The binder covered a largely hydrophobic surface of an archaeal Trm112 family protein, formed by a short helix near the N-terminus and the loops around it, with charged side chains along its rim. All structures and binding effects described here were computed, not measured.

Target sequence: MCKLKYRLMDILACPMCRNFPLRLIVFSRDSRYSVKETMRCELYCSYHDGLIEQLKETNCKECYSFEITDGLLICQRCGRWYAIIDEIPIMLPDNFRDRKREREFVERWGDKIPPEILKTLSME

Starting binder sequence: GKKKGIITIYLLDKNDNELAKREFERKKSKLKEEKKKMIEIFEKYFIKGEKYSLAIYKNGIPVRYIKRKFKSIKKVLKILFENDSFFLLN

Structure prediction before any mutation:
């Protein structure tokens, strides 16, 4: 019932440093049939990982057929990261972070997390 | 999880001053109506070419985003409400 689409990344910024766009790494996604009209992203396409103005074509129909269940959002400006768990992006400022949940997430998905990010995560 | 909660969405100017605010219950059945009302209200503050941000609070937990430039607040809100997982966070 909950929906999380790639194109949400076209509007999300880091809650701490406000940098846009966030880097998206998808660990798990579901496929859905889609025949609906789709709209192209305005600034950033997380599916093709590129700025819209620099992309010649975007496969938005294919992109829209996916719903992201689990993944990682990374601010490349400040290095902060935000988990996506069960289709929910957990974008909390530092003082609201749940360190136990974060450790469990890293334990579950560690093999798919880039090594440079793992270094930051293991610092607590 | 299904929990009672309040979503608060602020429209902020480039200096993070509040221009407008909407609060609504975290209920899927109410999202379509709230999207329509929020577009109507927030469009009144839109000046083409200006920078805005939305700040989103879920049960008192802030989530923020910033875009350098909006072409359309209506399009931004449509994207936000399409991704209703933001509103169902426990």
């Amino acid at each position: 019932m909950c929906k999380l689409k790639y194109r949400l990344m076209d509007i999300l910024a880091c809650p701490m440093c406000r940098n846009f766009p966030l880097r998206l790494i998808v660990f798990s996604r579901d496929s859905r049939y889609s025949v609906k009209e789709t709209m192209r992203c305005e600034l950033y396409c997380s599916y093709h990982d590129g700025l819209i103005e620099q992309l010649k074509e975007t496969n938005c129909k294919e992109c829209y057929s996916f719903e992201i269940t689990d993944g990682l959002l990374i601010c490349q400006r400040c290095g902060r990261w935000y988990a996506i768990i069960d289709e929910i992006p957990i974008m909390l400022p530092d003082n609201f972070r749940d360190r136990k949940r974060e450790r469990e997430f890293v334990e579950r998905w560690g093999d798919k997390i880039p090594p440079e990010i793992l270094k930051t995560l293991s610092m607590e | 999880g299904k929990k009672k909660g309040i979503i608060t969405i602020y429209l902020l100017d480039k200096n993070d001053n509040e221009l407008a605010k909407r609060e609504f219950e975290r209920k899927k059945s109410k999202l379509k109506e709230e999207k329509k009302k929020m577009i109507e209200i927030f469009e009144k503050y839109f000046i083409k070419g200006e920078k805005y941000s939305l700040a989103i609070y879920k049960n008192g937990i802030p989530v923020r985003y910033i875009k350098r430039k909006f072409k359309s607040i209506k399009k931004v809100l449509k994207i936000l409400f399409e991704n209703d997982s933001f509103f169902l966070l426990n």

## Variant 1: K67E

K67E brought no departure from the running best in predicted affinity. The binder's loop lysine had packed on target I11 and L43 and formed salt bridges with D10 and E42, whereas glutamate only grazed the surface. Binder R68 took over the contacts with E42 and L43, which may have compensated. K67 stayed.

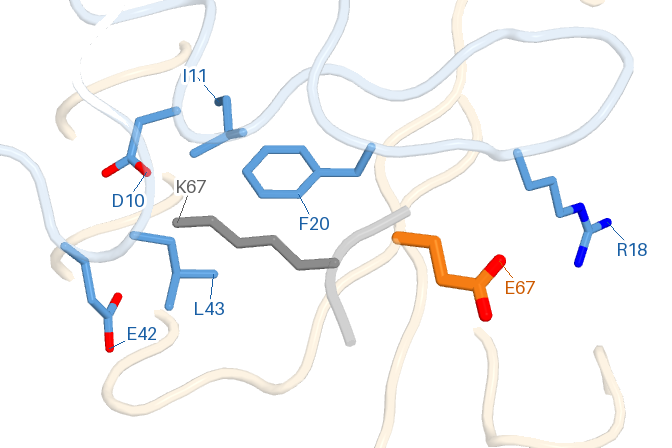
K67E near target D10, I11 and E42, with the old side chain gray, the new one orange and target residues blue. Only one of the repeated predictions is pictured each time, with dashes for its possible hydrogen bonds; the text follows the consensus of the predictions, so the two can differ.

## Variant 2: P62Q, R64A, K67G

With P62Q, R64A and K67G, predicted affinity improved. Glutamine traded proline's packing on target P93 for a hydrogen bond to the P15 backbone. Alanine removed a positive charge near target R18, plausibly easing repulsion. Glycine formed a backbone hydrogen bond with target I11, while binder R68 paired with D10. All three were carried forward, their separate contributions unknown.

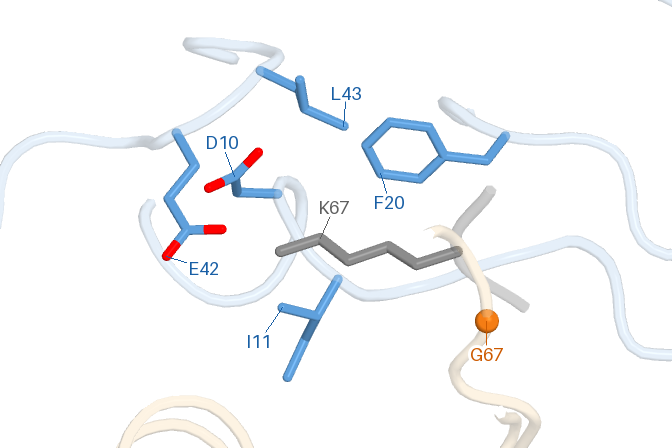
K67G beside target D10, I11, E42 and L43.

## Variant 3: E23K, Q62P, D84L

The E23K, Q62P, D84L variant's modelled affinity decreased sharply. Restoring proline to the binder's fourth strand gave packing on target P93 and F96 but sacrificed the hydrogen bond to P15. Leucine lost aspartate's bond to the target K3 backbone, and position 23 made no steady contact either way. The polar losses may have contributed, and the variant was dropped.

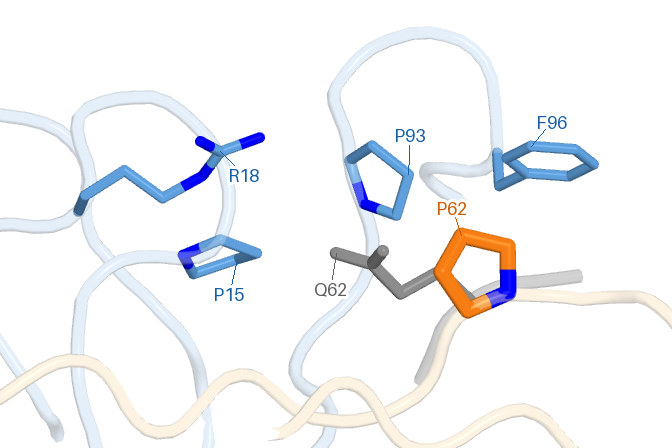
Q62P among target P15, R18, P93 and F96.

## Variant 4: K35R, L89I

K35R with L89I was predicted to be favorable, and became the running best. Binder position 35, in the first helix, made no steady target contact with either side chain. Near the binder's C-terminus, leucine had lain against target C2 and I88, while isoleucine met I88, I90 and L92. The branched side chain may have fitted this hydrophobic stretch better, though it was not tested alone.

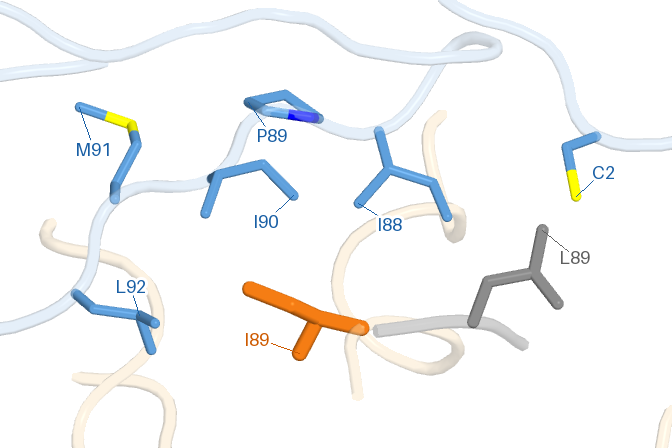
L89I beside target C2, I88, I90 and L92.

## Variant 5: N83D, I89E

N83D and I89E produced a predicted decline from the running best. Aspartate gained a salt bridge with target R7 but gave up asparagine's hydrogen bond to the K5 backbone and its packing on L8. Glutamate scarcely reached target I88, probably because a charge suited that nonpolar patch poorly. Neither was kept.

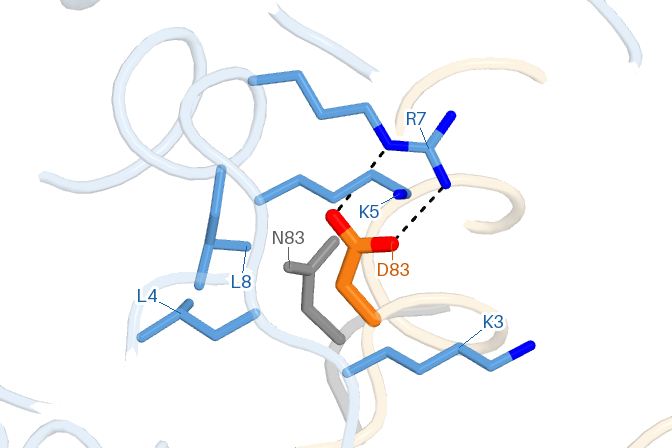
N83D near target K5, R7 and L8.

## Variant 6: Q62I, I66Y, N83F

With Q62I, I66Y and N83F, computed affinity worsened greatly. Isoleucine at 62, like glutamine in the running best, made only glancing contact, and tyrosine retained the packing on target I11 and L12. Phenylalanine spread over target K3, L4, K5 and L8, but its side chain could not hydrogen-bond to the K5 backbone. The set was discarded.

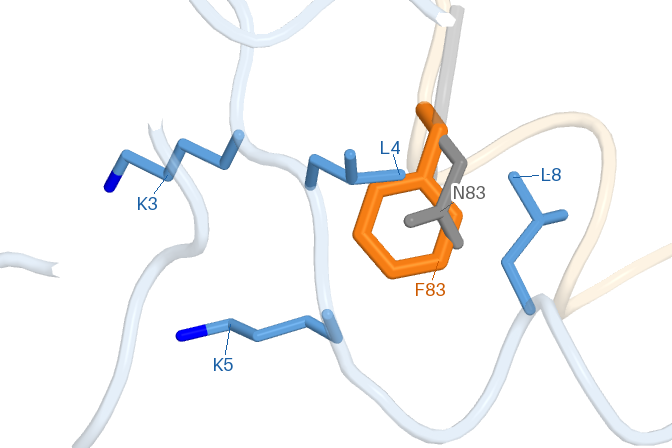
N83F against target K3, L4, K5 and L8.

## Variant 7: Q62W, I66M, I79V

The Q62W, I66M, I79V variant's predicted affinity decreased, and it was set aside. Tryptophan rested on target P15, while methionine and valine kept their predecessors' partners. Nearby, binder Y65 lost its packing on target P15, and binder K75 its salt bridge with E42. The contacts did not single out a cause.

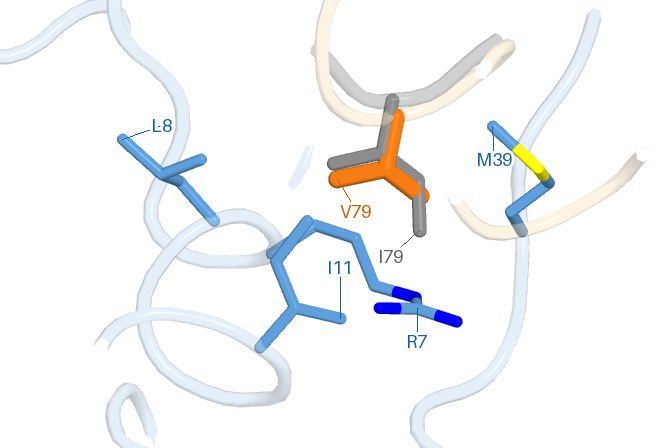
I79V facing target R7, L8, I11 and M39.

## Variant 8: I79F, N83D, F86Y

I79F, N83D and F86Y together were strongly unfavorable in the model, and the binder shifted position. Binder F86 had nestled against target L8, L12 and P89; tyrosine made no steady contact, perhaps because its hydroxyl was hard to bury there. Aspartate again lacked the bond to target K5, and F79 lost M39. None was retained.

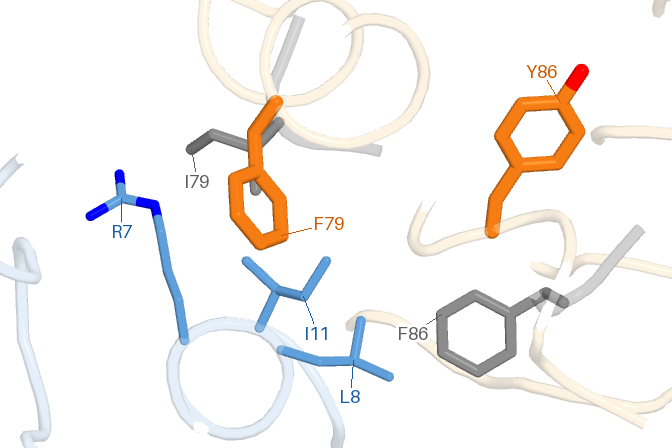
F86Y and I79F near target R7, L8 and I11, with the old binder laid onto the new pose.

## Variant 9: K28A, I79F, L88F

K28A, I79F and L88F gave a steep predicted decline and were dropped. Alanine lost a faint contact with target M1, and F88 lost leucine's packing on C2. In the binder's second helix, F79 again held target R7, L8 and I11 but not M39. Binder N83 also lost its bond to target K5, so the ring may have disturbed its neighbors.

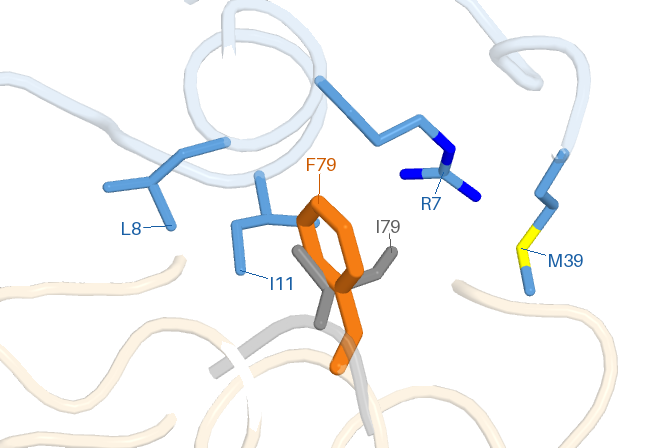
I79F against target R7, L8, I11 and M39.

## Variant 10: I66R, D84P

With I66R and D84P, expected affinity worsened. Arginine reached the target's D10 backbone and E42 side chain but surrendered isoleucine's packing on L12, while proline settled against K3. Binder Y65 also lost packing on target A13 and P15. The new polar contacts apparently did not repay these losses, and neither mutation stayed.

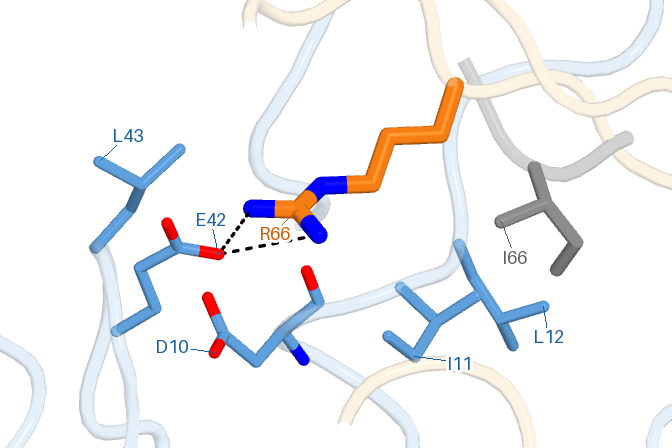
I66R among target D10, I11, L12 and E42.

## Variant 11: K28R, L88K, N90L

The K28R, L88K, N90L variant's computed affinity decreased. Arginine packed on target M1, and lysine preserved the contact with C2. The binder's terminal residue, however, lost its backbone hydrogen bond to target R101. That loss or the added charge at 88 may have mattered, and the running best stood.

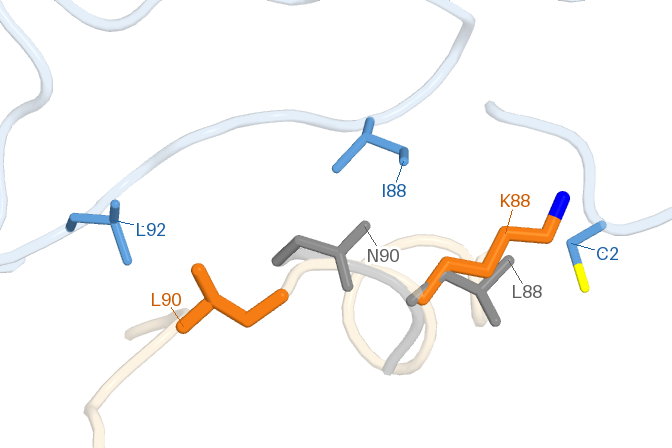
L88K and N90L near target C2, I88 and L92.

## Variant 12: Y65W, V76Y, I79F

Y65W, V76Y and I79F were predicted to be highly unfavorable. Binder Y65 had shared a backbone hydrogen bond with target A13 and packed on A13, P15 and R18; tryptophan kept only R18. Y76 reached target I11 and E42, but F79 left L8 and I11. The binder moved, suggesting too much added bulk, and the set was discarded.

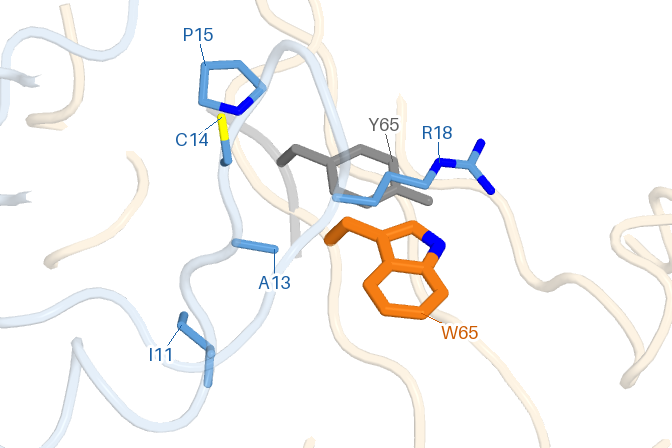
Y65W beside target A13, P15 and R18.

## Variant 13: I61M, V63I, I89N

I61M, V63I and I89N brought a large predicted decline and were not kept. The two strand mutations changed little, with methionine still on target P93 and F96. Asparagine bonded to the target P89 backbone but lost isoleucine's packing on I90 and L92. As with glutamate earlier, a polar residue here may have cost valuable hydrophobic contact.

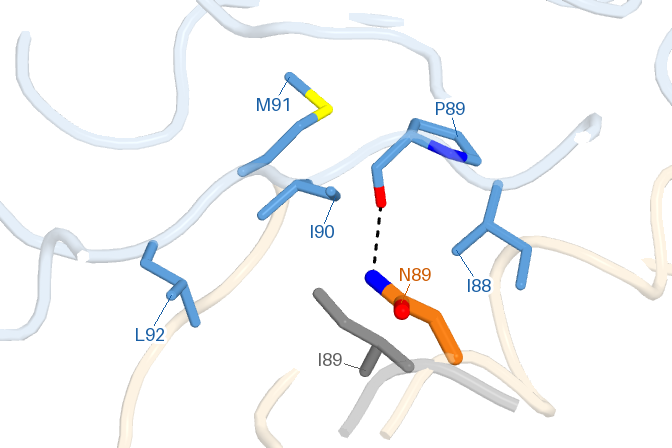
I89N beside target I88, P89, I90 and L92.

## Variant 14: G67R

With G67R alone, predicted affinity improved, and the mutation was carried forward. Arginine retained glycine's backbone hydrogen bond with target I11, added salt bridges with D10 and E42, and packed on I11, F20 and L43. Binder R68 relinquished contacts with D10. Arginine's long stem and broad charged tip probably suited a site where hydrophobic and acidic residues adjoined.

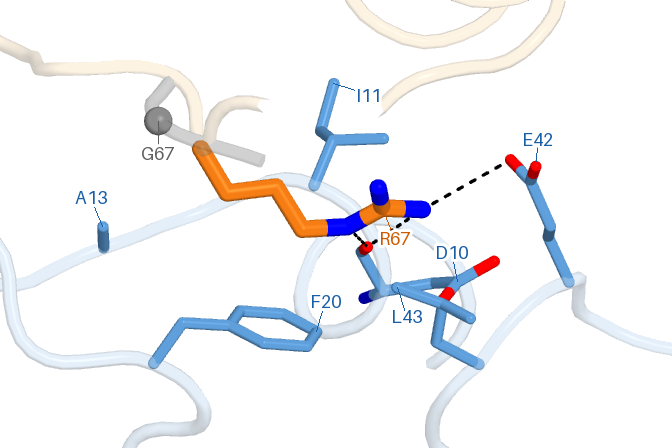
G67R among target D10, I11, F20, E42 and L43.

## Variant 15: A64L

The A64L variant's modelled affinity was maintained. Alanine had just brushed target L12, whereas leucine packed on L12 and M91. Binder F86 meanwhile lost its contacts with target L8, L12 and P89, so one hydrophobic residue may simply have displaced another. Alanine stayed.

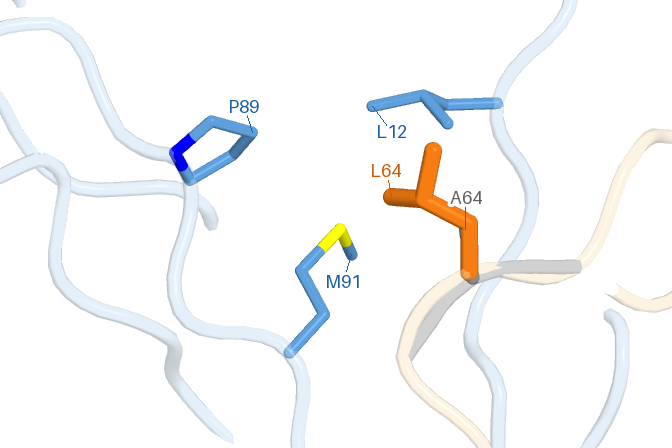
A64L near target L12, P89 and M91.

## Variant 16: K71R, E82Q

K71R with E82Q had essentially no predicted effect. Arginine only skimmed target E42, where the loop lysine had packed and made a backbone hydrogen bond. Binder position 82 remained peripheral with either side chain. Neither mutation was kept.

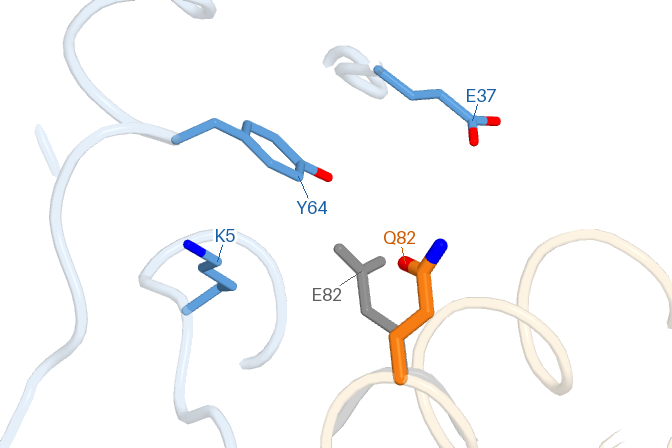
E82Q near target K5, E37 and Y64.

## The resulting design

Variant 14 was the best overall, with a confidently modelled interface and far better predicted binding than the start. Its net mutations were K35R, P62Q, R64A, K67R and L89I.

Final binder sequence: GKKKGIITIYLLDKNDNELAKREFERKKSKLKEERKKMIEIFEKYFIKGEKYSLAIYKNGIQVAYIRRKFKSIKKVLKILFENDSFFLIN

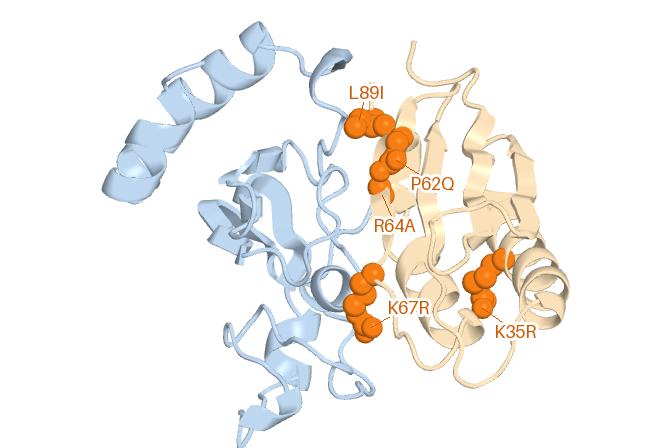
The final complex, with the target pale blue, the binder pale orange and side chains that differ from the start as orange spheres.

## What the target wanted

The predictions favored a closely fitted hydrophobic core: binder I66, V76, I79 and F86 over target L8, I11 and L12, with binder I89 against target I88, I90 and L92. Binder I61 covered target P93 and F96, and binder Y65 lay on P15 and R18.

Around that core, they favored hydrogen bonds to the target's backbone, from binder Q62 to P15, Y65 to A13, and N83 to K5. Arginine at binder position 67, spanning target D10 and E42, was the only gain traced to a single mutation. Position 64, originally an arginine near target R18, accepted either alanine or leucine.

The predictions disfavored variants with phenylalanine at binder position 79, polar residues at 89, or replacements for Q62, I66 or N83, although these mutations were always tested alongside others. Added bulk or a new salt bridge was no assurance of better predicted binding when existing packing or backbone bonds were lost.